# Reading an antibody interface with Fe2+ transport system protein A

How does an antibody grip a surface that mixes nonpolar side chains, charged groups and glycine-rich loops? Each polar group it covers gives up water and needs something in return. That is the problem posed by this site on Fe2+ transport system protein A from Methylacidiphilum.

Target sequence: MTEEKKGRAERKTAISLAEAGIGSIFYVHSIEGSAVECHRLRELGFCEKAEVVKLAHGAMTVCLVCGSKLGLNKGLAKRIFVTSAKKDSAL

Starting antibody Fv: VH: QVQLVQSGAEVKKPGASVKVSCKASGYTFRVDFMNWVRQAPGQGLEWMGEIYWSKGKPYYDEKFQGRVTMTRDTSISTAYMELSRLRSDDTAVYYCARQIYVRNQELIYWGQGTTVTVSS VL: DIQMTQSPSFLSASVGDRVTITCRASQSILSELAWYQQKPEKAPKRLIYYASSLESGVPSRFSGSGSGTEFTLTISSLQPEDFATYYCQQISTMTWTFGQGTKLEIK

Folding the sequences together gives this model.
């Protein structure tokens, strides 16, 4: 496999938290945004390989991260990318 | 099979505290919340808060903040809800409700309820 | 906070009737709505989740519809065991919110 094809396959396994299914365990892969926005999200617990579970998708994206339940606005949930496999984190 | 068994009925005077227990049977789950809901006579359902089983971390409805304490003891699979500084309008049936998340599914189980009567 | 408003508060109907109960959310909850049935001196029983998904073991005469802010519970042919109080519930935020309830009585 070329490095380009391997990179594309790895990106296909990551989905946004907005797309993630409720109740399954995911791991933070990457965060999109400005340096300030990414720093803030990491302070909330969205660090590389952090475990996250989506609990609801409605008025908020409600999730469990680092033992805390958080409500995220829709824009933030789209910027957090997760995988089902801990080893596949890009951070 | 998941079952929730609550402690028996209580009669209290205003200003006292009450602690209701809820014993869970069945397997433990990684993402598992115990919720508490009360119902005053002839009234609707009122959510009081939850406790995240794994960490023992509670989250309370604003109305009860400062009067409610939710805890759990993993060694006996039991959750507790304590309500302090009781008033007559705290007279209600108190339910525990176990909320479990597995593989794109949310499961919910209810205890039988505990009647708490607060009277002078 | 999201407010949930049910209508009607009381409904009188006969066995065999088709009944509908409406629930409105103060802001969009997408499909994060459940319907509960409660009989006297019993715990609530969930009938429907995600607005329209029927719980296992619930009779097919029960159905739910709607998304966003307006939702309905329909009982297509009322049975004697269906006389109860019905509640909607949202879980779209950090908290649970119940509607005030609809008491369904025999005519």
């Amino acid at each position: 496999m070329t490095e380009e094809k391997k990179g594309r396959a790895e990106r296909k396994t990551a989905i946004s938290l907005a797309e993630a299914g409720i109740g399954s365990i995911f791991y933070v892969h990457s965060i999109e945004g400005s340096a300030v926005e990414c720093h803030r999200l990491r302070e909330l617990g969205f660090c590389e390989k952090a475990e996250v579970v989506k609990l609801a998708h409605g008025a908020m994206t409600v999730c469990l991260v680092c033992g805390s339940k958080l409500g995220l606005n829709k824009g933030l949930a789209k910027r957090i990318f997760v995988t089902s496999a801990k080893k596949d984190s890009a951070l | 099979q998941v079952q929730l068994v609550q402690s028996g009925a209580e009669v209290k005077k205003p200003g006292a505290s009450v602690k209701v227990s809820c014993k869970a049977s069945g397997y433990t789950f990684r993402v598992d919340f115990m919720n508490w809901v009360r119902q005053a006579p002839g009234q609707g359902l009122e959510w009081m808060g939850e406790i995240y089983w794994s960490k023992g971390k509670p989250y309370y409805d604003e109305k009860f903040q400062g009067r409610v304490t939710m805890t759990r003891d993993t060694s006996i699979s039991t959750a507790y809800m304590e309500l302090s500084r009781l008033r007559s309008d705290d007279t209600a049936v108190y339910y525990c409700a176990r909320q479990i998340y597995v593989r794109n599914q949310e499961l919910i189980y209810w205890g039988q309820g505990t009647t708490v009567t607060v009277s002078s | 906070d999201i407010q949930m408003t049910q209508s009607p508060s009381f409904l009188s109907a006969s066995v065999g009737d088709r009944v509908t109960i409406t629930c409105r959310a103060s802001q969009s909850i997408l499909s994060e709505l459940a319907w509960y049935q409660q009989k006297p001196e019993k715990a609530p029983k969930r009938l429907i989740y995600y607005a329209s998904s029927l719980e296992s073991g619930v009779p097919s005469r029960f159905s739910g519809s709607g998304s966003g802010t307006e939702f309905t519970l329909t009982i297509s042919s009322l049975q004697p065991e269906d006389f109860a109080t019905y509640y909607c519930q949202q879980i779209s935020t950090m908290t649970w919110t119940f509607g005030q309830g609809t008491k369904l009585e025999i005519k």

All structures and outcomes here are computed, so experiments might show otherwise. H: and L: mark the binder's heavy and light chains, and unprefixed residues, such as H57 and L55, belong to the target. Numbering is sequential along each chain. Each design is compared with the parent sequence, the best so far, which changes only where stated.

## L:L30Q

L:L30, in CDR-L1, rests against H57 and G58. What is your call on glutamine: keep, cut or indifferent?

Indifferent; predicted binding is about flat. Glutamine still meets G58 but loses H57, suggesting that this contact with H57 adds little.

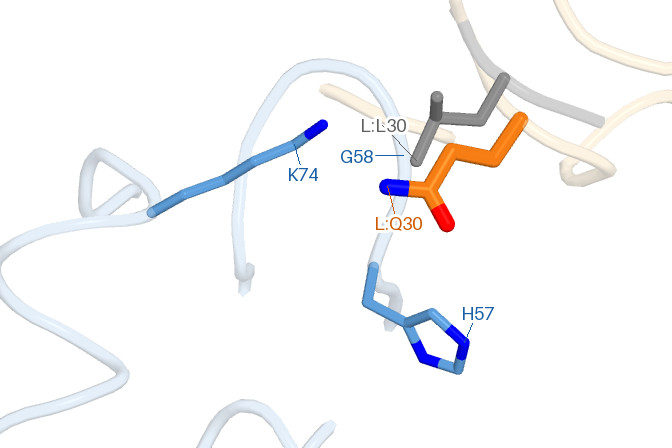
L:L30Q near H57, G58 and K74, with the old side chain gray, the new one orange and target residues blue. In every panel, a dashed line is a polar contact in that particular model; the text counts only contacts that most of the models share.

## H:V31D

H:V31, in CDR-H1, sits against the strand residues V53 and L64. Is binding diminished with aspartate here?

Yes, it is predicted to be greatly diminished. No reliable pose emerges, but covering these nonpolar residues with a charge is probably costly.

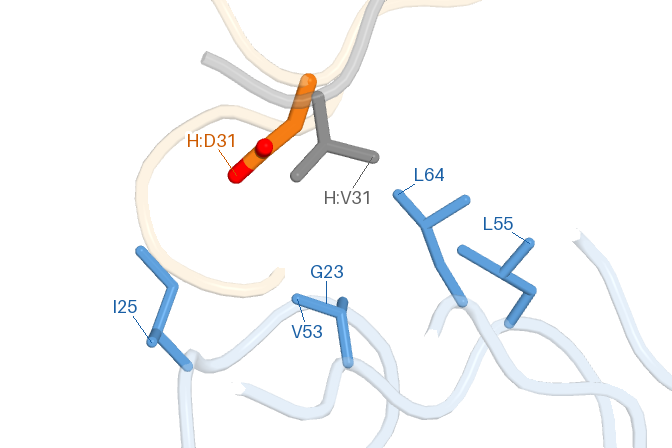
H:V31D laid onto the parent's pose, near V53, L55 and L64.

## L:Y50F

L:Y50, in CDR-L2, only grazes I22. Imagine phenylalanine in its place: how would affinity compare?

Predicted affinity is higher, and this becomes the parent sequence. L:F50 settles against I22, although H:F33 loses its contact with L64. Removing the hydroxyl plausibly suits the ring to its nonpolar neighbor.

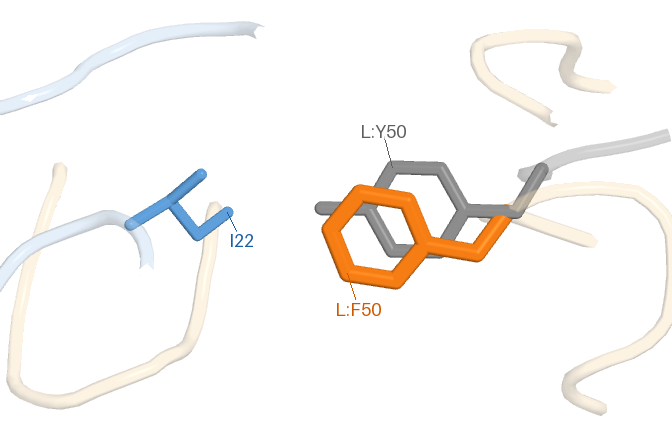
L:Y50F beside I22.

## H:V31A, H:E50M and H:N104P

H:V31 touches V53 and L64, H:E50 in CDR-H2 forms a salt bridge with K69, and H:N104 in CDR-H3 shares a backbone hydrogen bond with I22. Is binding preserved when all three change?

No, modelled binding is sharply reduced, with no dependable pose. Alanine offers less surface, methionine has no charge and proline lacks a backbone NH, so any of them could contribute.

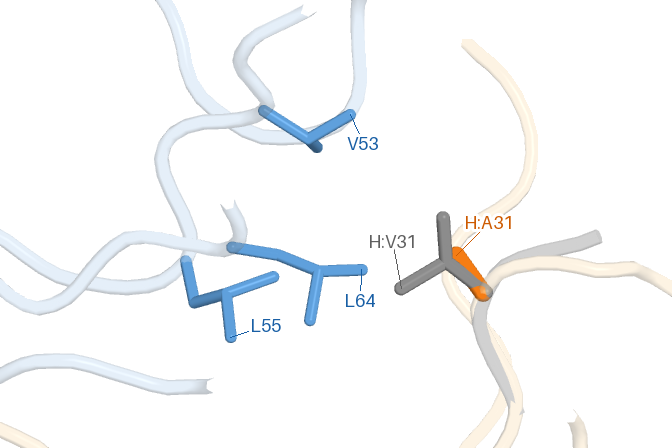
H:V31A laid onto the parent's pose, near V53, L55 and L64.

## H:F29V

H:F29, in CDR-H1, makes no lasting contact with the target. Would a valine variant bind better or worse?

Neither; the prediction is about the same. Valine also stays clear of the target, which may be why a smaller side chain is tolerated.

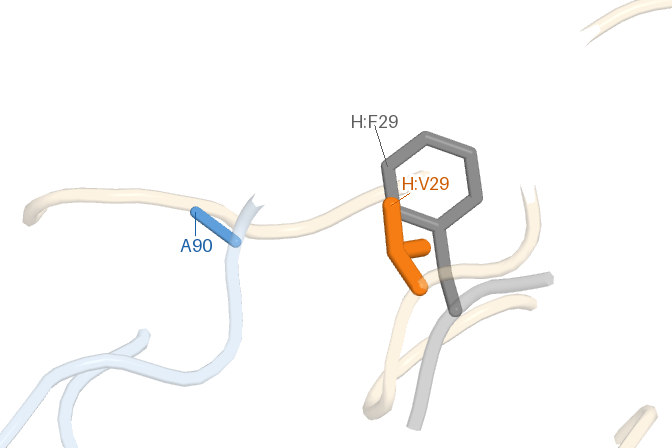
H:F29V with target residue A90.

## L:S92L

L:S92, in CDR-L3, lies against G58 and A59 and hydrogen-bonds to the backbone of A59 and M60. What consequence does leucine have?

Computed binding becomes much weaker, and the pose is uncertain. Leucine has no hydroxyl and is probably too bulky to sit so near the target's backbone.

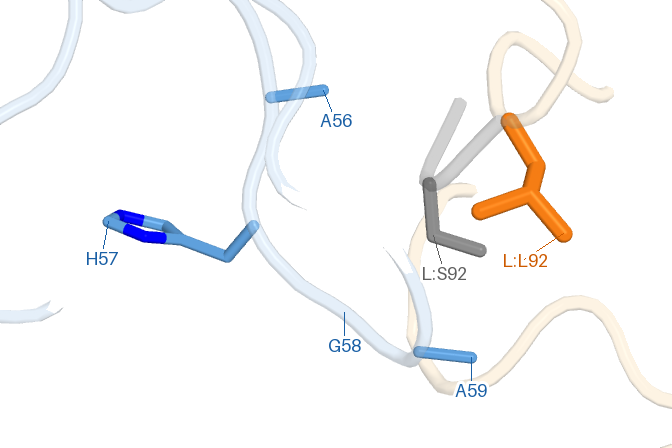
L:S92L near A56, H57, G58 and A59.

## H:F29W

The parent sequence still has H:F29, without a steady target partner. Is tryptophan one to keep, one to cut, or indifferent?

Indifferent; expected binding stays roughly level. The larger ring finds no partner either, so size seems to matter little here.

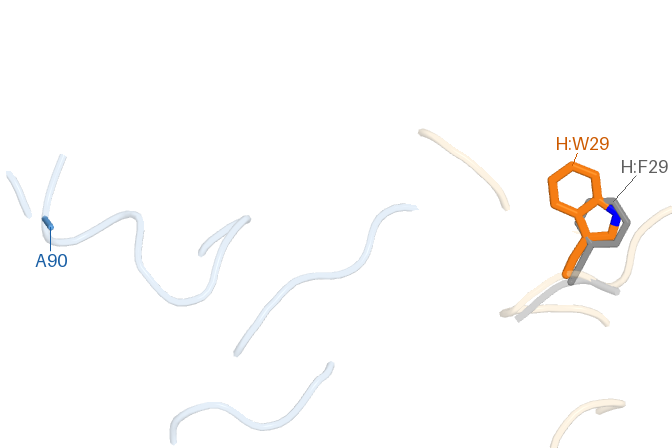
H:F29W with target residue A90.

## H:Y52L, L:S28R and L:T93S

H:Y52, in CDR-H2, covers L64 and G67. L:S28 brushes G58 and A59, while L:T93 skims A59, M60 and V62. Do these three mutations diminish binding?

Yes, predicted binding is diminished. H:L52 retains both partners, and the new light-chain residues touch the target only lightly. L:S92 loses its G58 contact and M60 hydrogen bond, and L:M94 trades G71 for V62. A disturbed CDR-L3 may be responsible, though this design isolates no mutation.

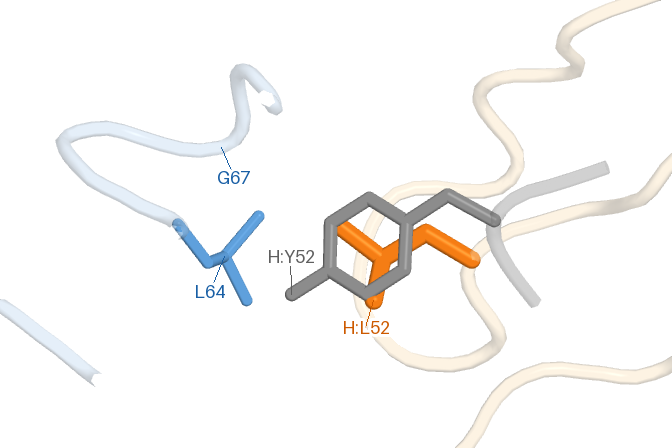
H:Y52L beside L64 and G67.

## H:Y52L

H:Y52, lying over L64 and G67, is now the only residue changed. How would affinity compare with the parent's?

Modelled affinity is higher, making this the parent sequence. Leucine holds the same partners, while H:Y59 gains packing and a hydrogen bond at K69, and L:E32 bonds to the G58 backbone. The smaller side chain may let its neighbors settle closer. The preceding loss therefore seems to involve one or both light-chain mutations.

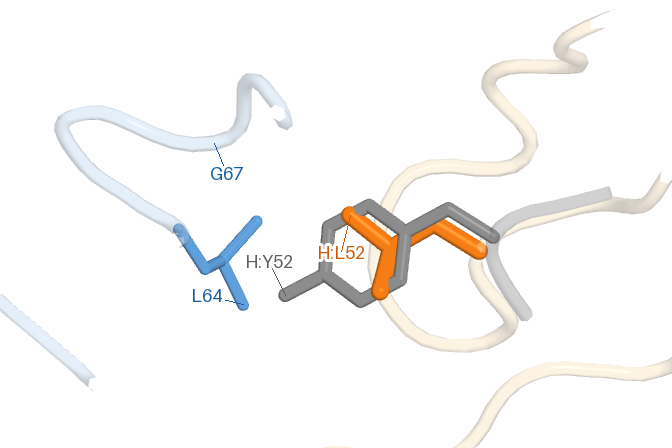
H:Y52L with L64 and G67.

## H:L52Y, H:R103P and H:L107Y

H:L52 contacts L64 and G67. In CDR-H3, H:R103 grazes I22, G23 and S24, and H:L107 has no steady partner. Is binding preserved with these three mutations?

It is predicted to be preserved and improved, and all three carry forward. The mutated positions keep much the same contacts. H:F33 regains L64, while H:Y59 loses K69 and H:Y101 loses G23.

Since H:L52Y undoes a favorable change, the gain presumably comes from one or both CDR-H3 mutations. Proline might stiffen the loop, but the contacts offer no clear explanation.

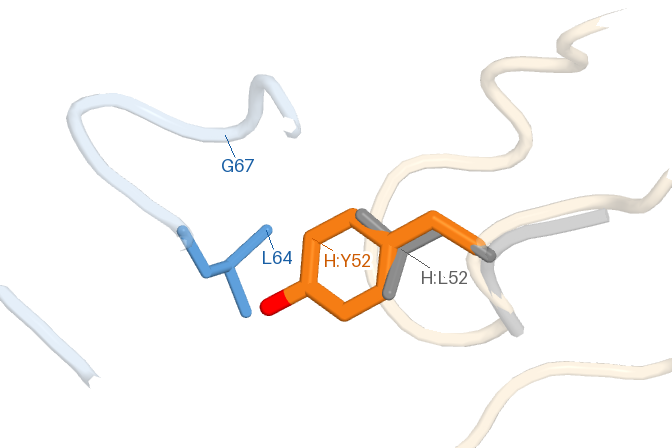
H:L52Y beside L64 and G67.

## L:I91Y

L:I91, in CDR-L3, just reaches A56. Would a tyrosine variant bind better or worse?

Neither; computed binding is about the same. Tyrosine touches A56 just as faintly, so its extra bulk apparently goes unused.

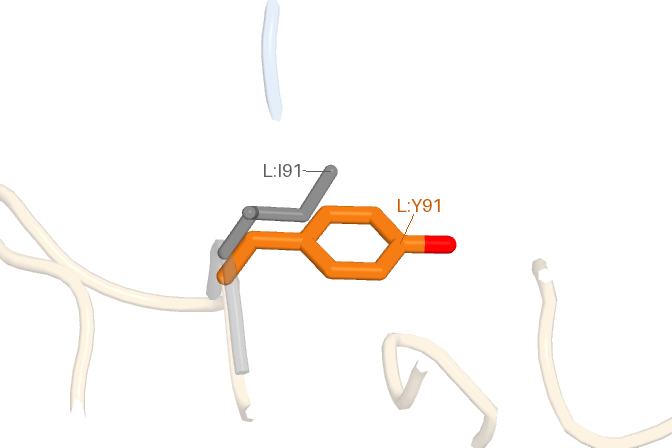
L:I91Y, with no target residue close enough to draw.

## L:T93N

L:T93, in CDR-L3, skims A59, M60 and V62. What does asparagine do to binding?

Very little; predicted binding is essentially unchanged. Asparagine leans more firmly on M60, perhaps only offsetting the light contacts it gives up.

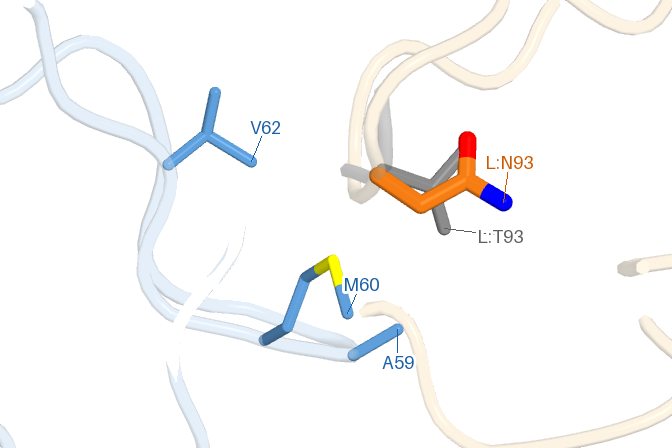
L:T93N near A59, M60 and V62.

## H:R30K

H:R30, in CDR-H1, lies along I25 and forms a salt bridge with E51. What is your call on lysine: keep, cut or indifferent?

Indifferent; modelled binding is about flat. Lysine preserves both interactions, suggesting that either long, positive side chain serves.

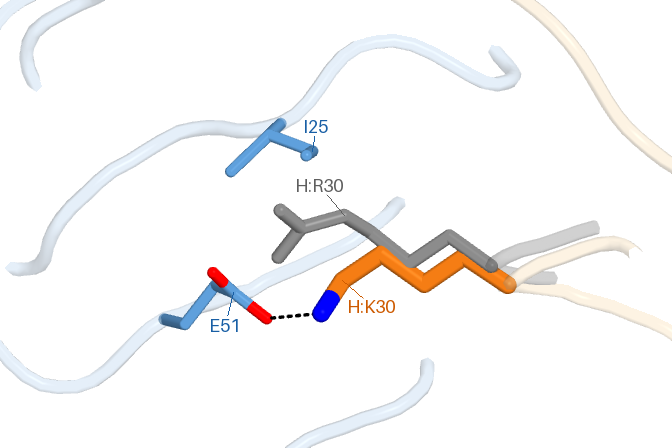
H:R30K beside I25 and E51.

## H:P103S, L:Q27L and L:M94V

H:P103 brushes I22, G23 and S24, and L:Q27 grazes A59. L:M94, in CDR-L3, stretches across K69, L70 and G71. Is binding diminished in this design?

Yes, severely so in the prediction. H:S103 and L:L27 make no steady contact, and L:V94 misses G71. H:N104 loses its backbone bond with I22, although L:L30 gains H57. A looser CDR-H3 and valine's shorter reach are both plausible causes, but cannot be separated.

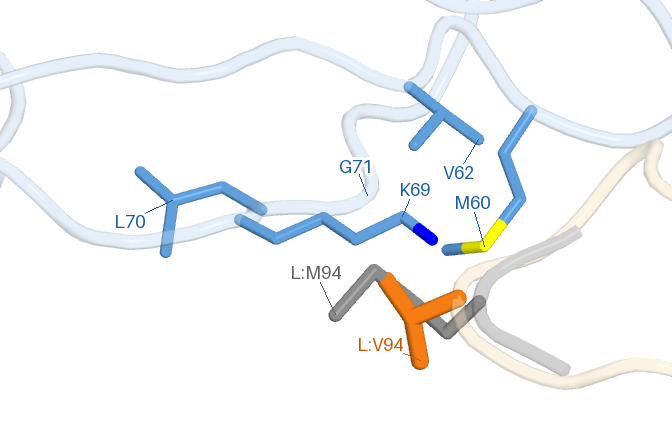
L:M94V near K69, L70 and G71.

## H:F33V

H:F33, in CDR-H1, spans L55, L64 and K69. Imagine a binder differing only by valine here: how would its affinity compare?

Expected affinity is lower. Valine appears too short to reach those residues, and L:E32 and L:S92 lose hydrogen bonds to the loop around G58. New contacts from H:K57 and L:S92 evidently do not compensate.

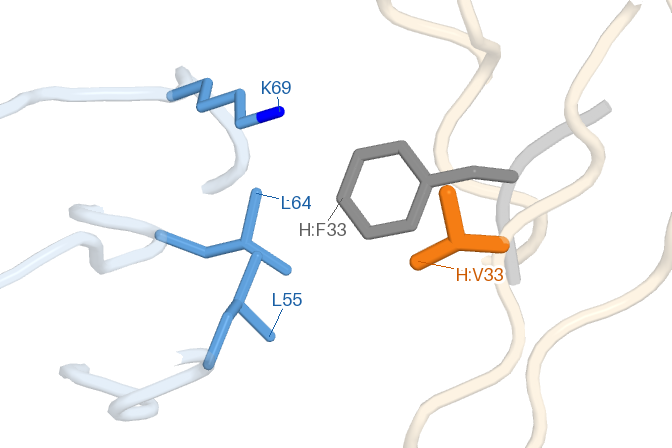
H:F33V near L55, L64 and K69.

## H:Y52F, H:Y101F and L:S92R

H:Y52 covers L64 and G67, H:Y101 in CDR-H3 rests on L55, and L:S92 bonds to the backbone from G58 to M60. Is binding preserved after these mutations?

No, computed binding is greatly reduced. Both phenylalanines retain their partners, and H:F101 adds I22. L:R92, however, loses serine's hydrogen bonds and merely brushes V62, while L:E32 loses its bond to G58. Given L:S92L, bulk at this position is the likeliest cause, though it is not isolated here.

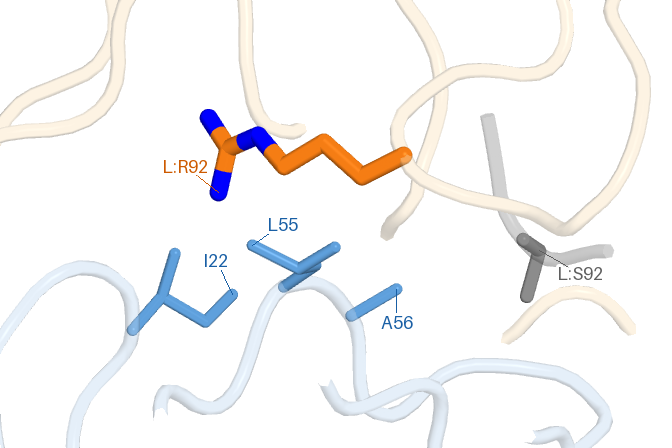
L:S92R with the old binder laid onto the new pose, showing I22, L55 and A56.

## H:Y101E

H:Y101 sets its ring against L55. Would a glutamate variant bind better or worse?

Far worse, by prediction. Glutamate still touches L55, and L:L30 gains H57, so lost contacts do not explain the drop. Stripping water from a charge beside leucine is a likely cost.

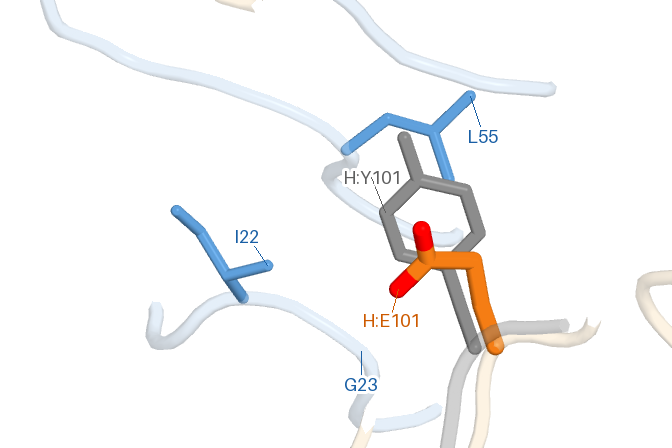
H:Y101E near I22, G23 and L55.

## H:Y101I, L:I29Y and L:M94S

H:Y101 meets L55, L:I29 in CDR-L1 grazes G58 and A59, and L:M94 runs from K69 to G71. What consequence do these mutations have?

Predicted binding becomes weaker. H:I101 retains L55 and L:Y29 reaches M60, but L:S94 only skims K69. Among other shifts, H:E50, H:K55 and L:L30 lose packing, while H:P103 and L:T93 gain some. Losing methionine's long side chain may matter, though the other mutations could share the blame.

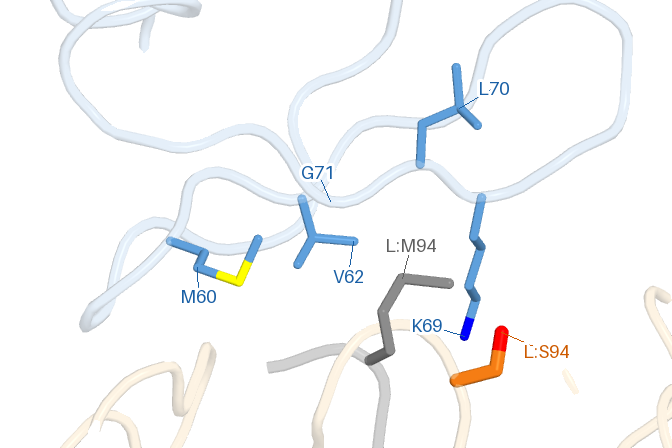
L:M94S near K69, L70 and G71.

## What this target wants from a binder

The best design comes from H:L52Y, H:R103P and H:L107Y. It differs from the start by L:Y50F, H:R103P and H:L107Y, and is predicted to bind far better, with a confidently modelled interface.

Its sequence: VH: QVQLVQSGAEVKKPGASVKVSCKASGYTFRVDFMNWVRQAPGQGLEWMGEIYWSKGKPYYDEKFQGRVTMTRDTSISTAYMELSRLRSDDTAVYYCARQIYVPNQEYIYWGQGTTVTVSS VL: DIQMTQSPSFLSASVGDRVTITCRASQSILSELAWYQQKPEKAPKRLIYFASSLESGVPSRFSGSGSGTEFTLTISSLQPEDFATYYCQQISTMTWTFGQGTKLEIK

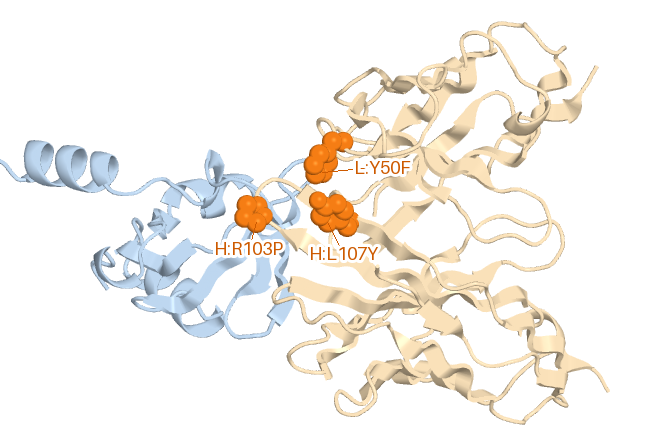
The whole final complex, with the target pale blue, the binder pale orange and side chains that differ from the start as orange spheres.

The predictions favor a nonpolar center over V53, L55 and L64, supplied by H:V31 and the rings of H:F33 and H:Y101. Tyrosine or leucine can serve at H:52, and phenylalanine at L:50 suits I22. In CDR-H3, H:P103 and H:Y107 are favored together, with their separate roles unknown.

Around that center, the models pair arginine or lysine at H:30 with E51, and H:E50 with K69. L:E32, H:N104 and the small L:S92 hydrogen-bond to loop backbone, while L:M94 lies along a strand. Support for H:E50, H:N104 and L:M94 rests only on contacts and combined mutations, and for L:E32 on contacts alone.

The predictions argue against negative charge at H:31 or H:101, bulk at L:92, and a shorter side chain at H:33 or, less certainly, L:94. The single mutations tried at H:29, L:30, L:91 and L:93 leave expected binding much as it is.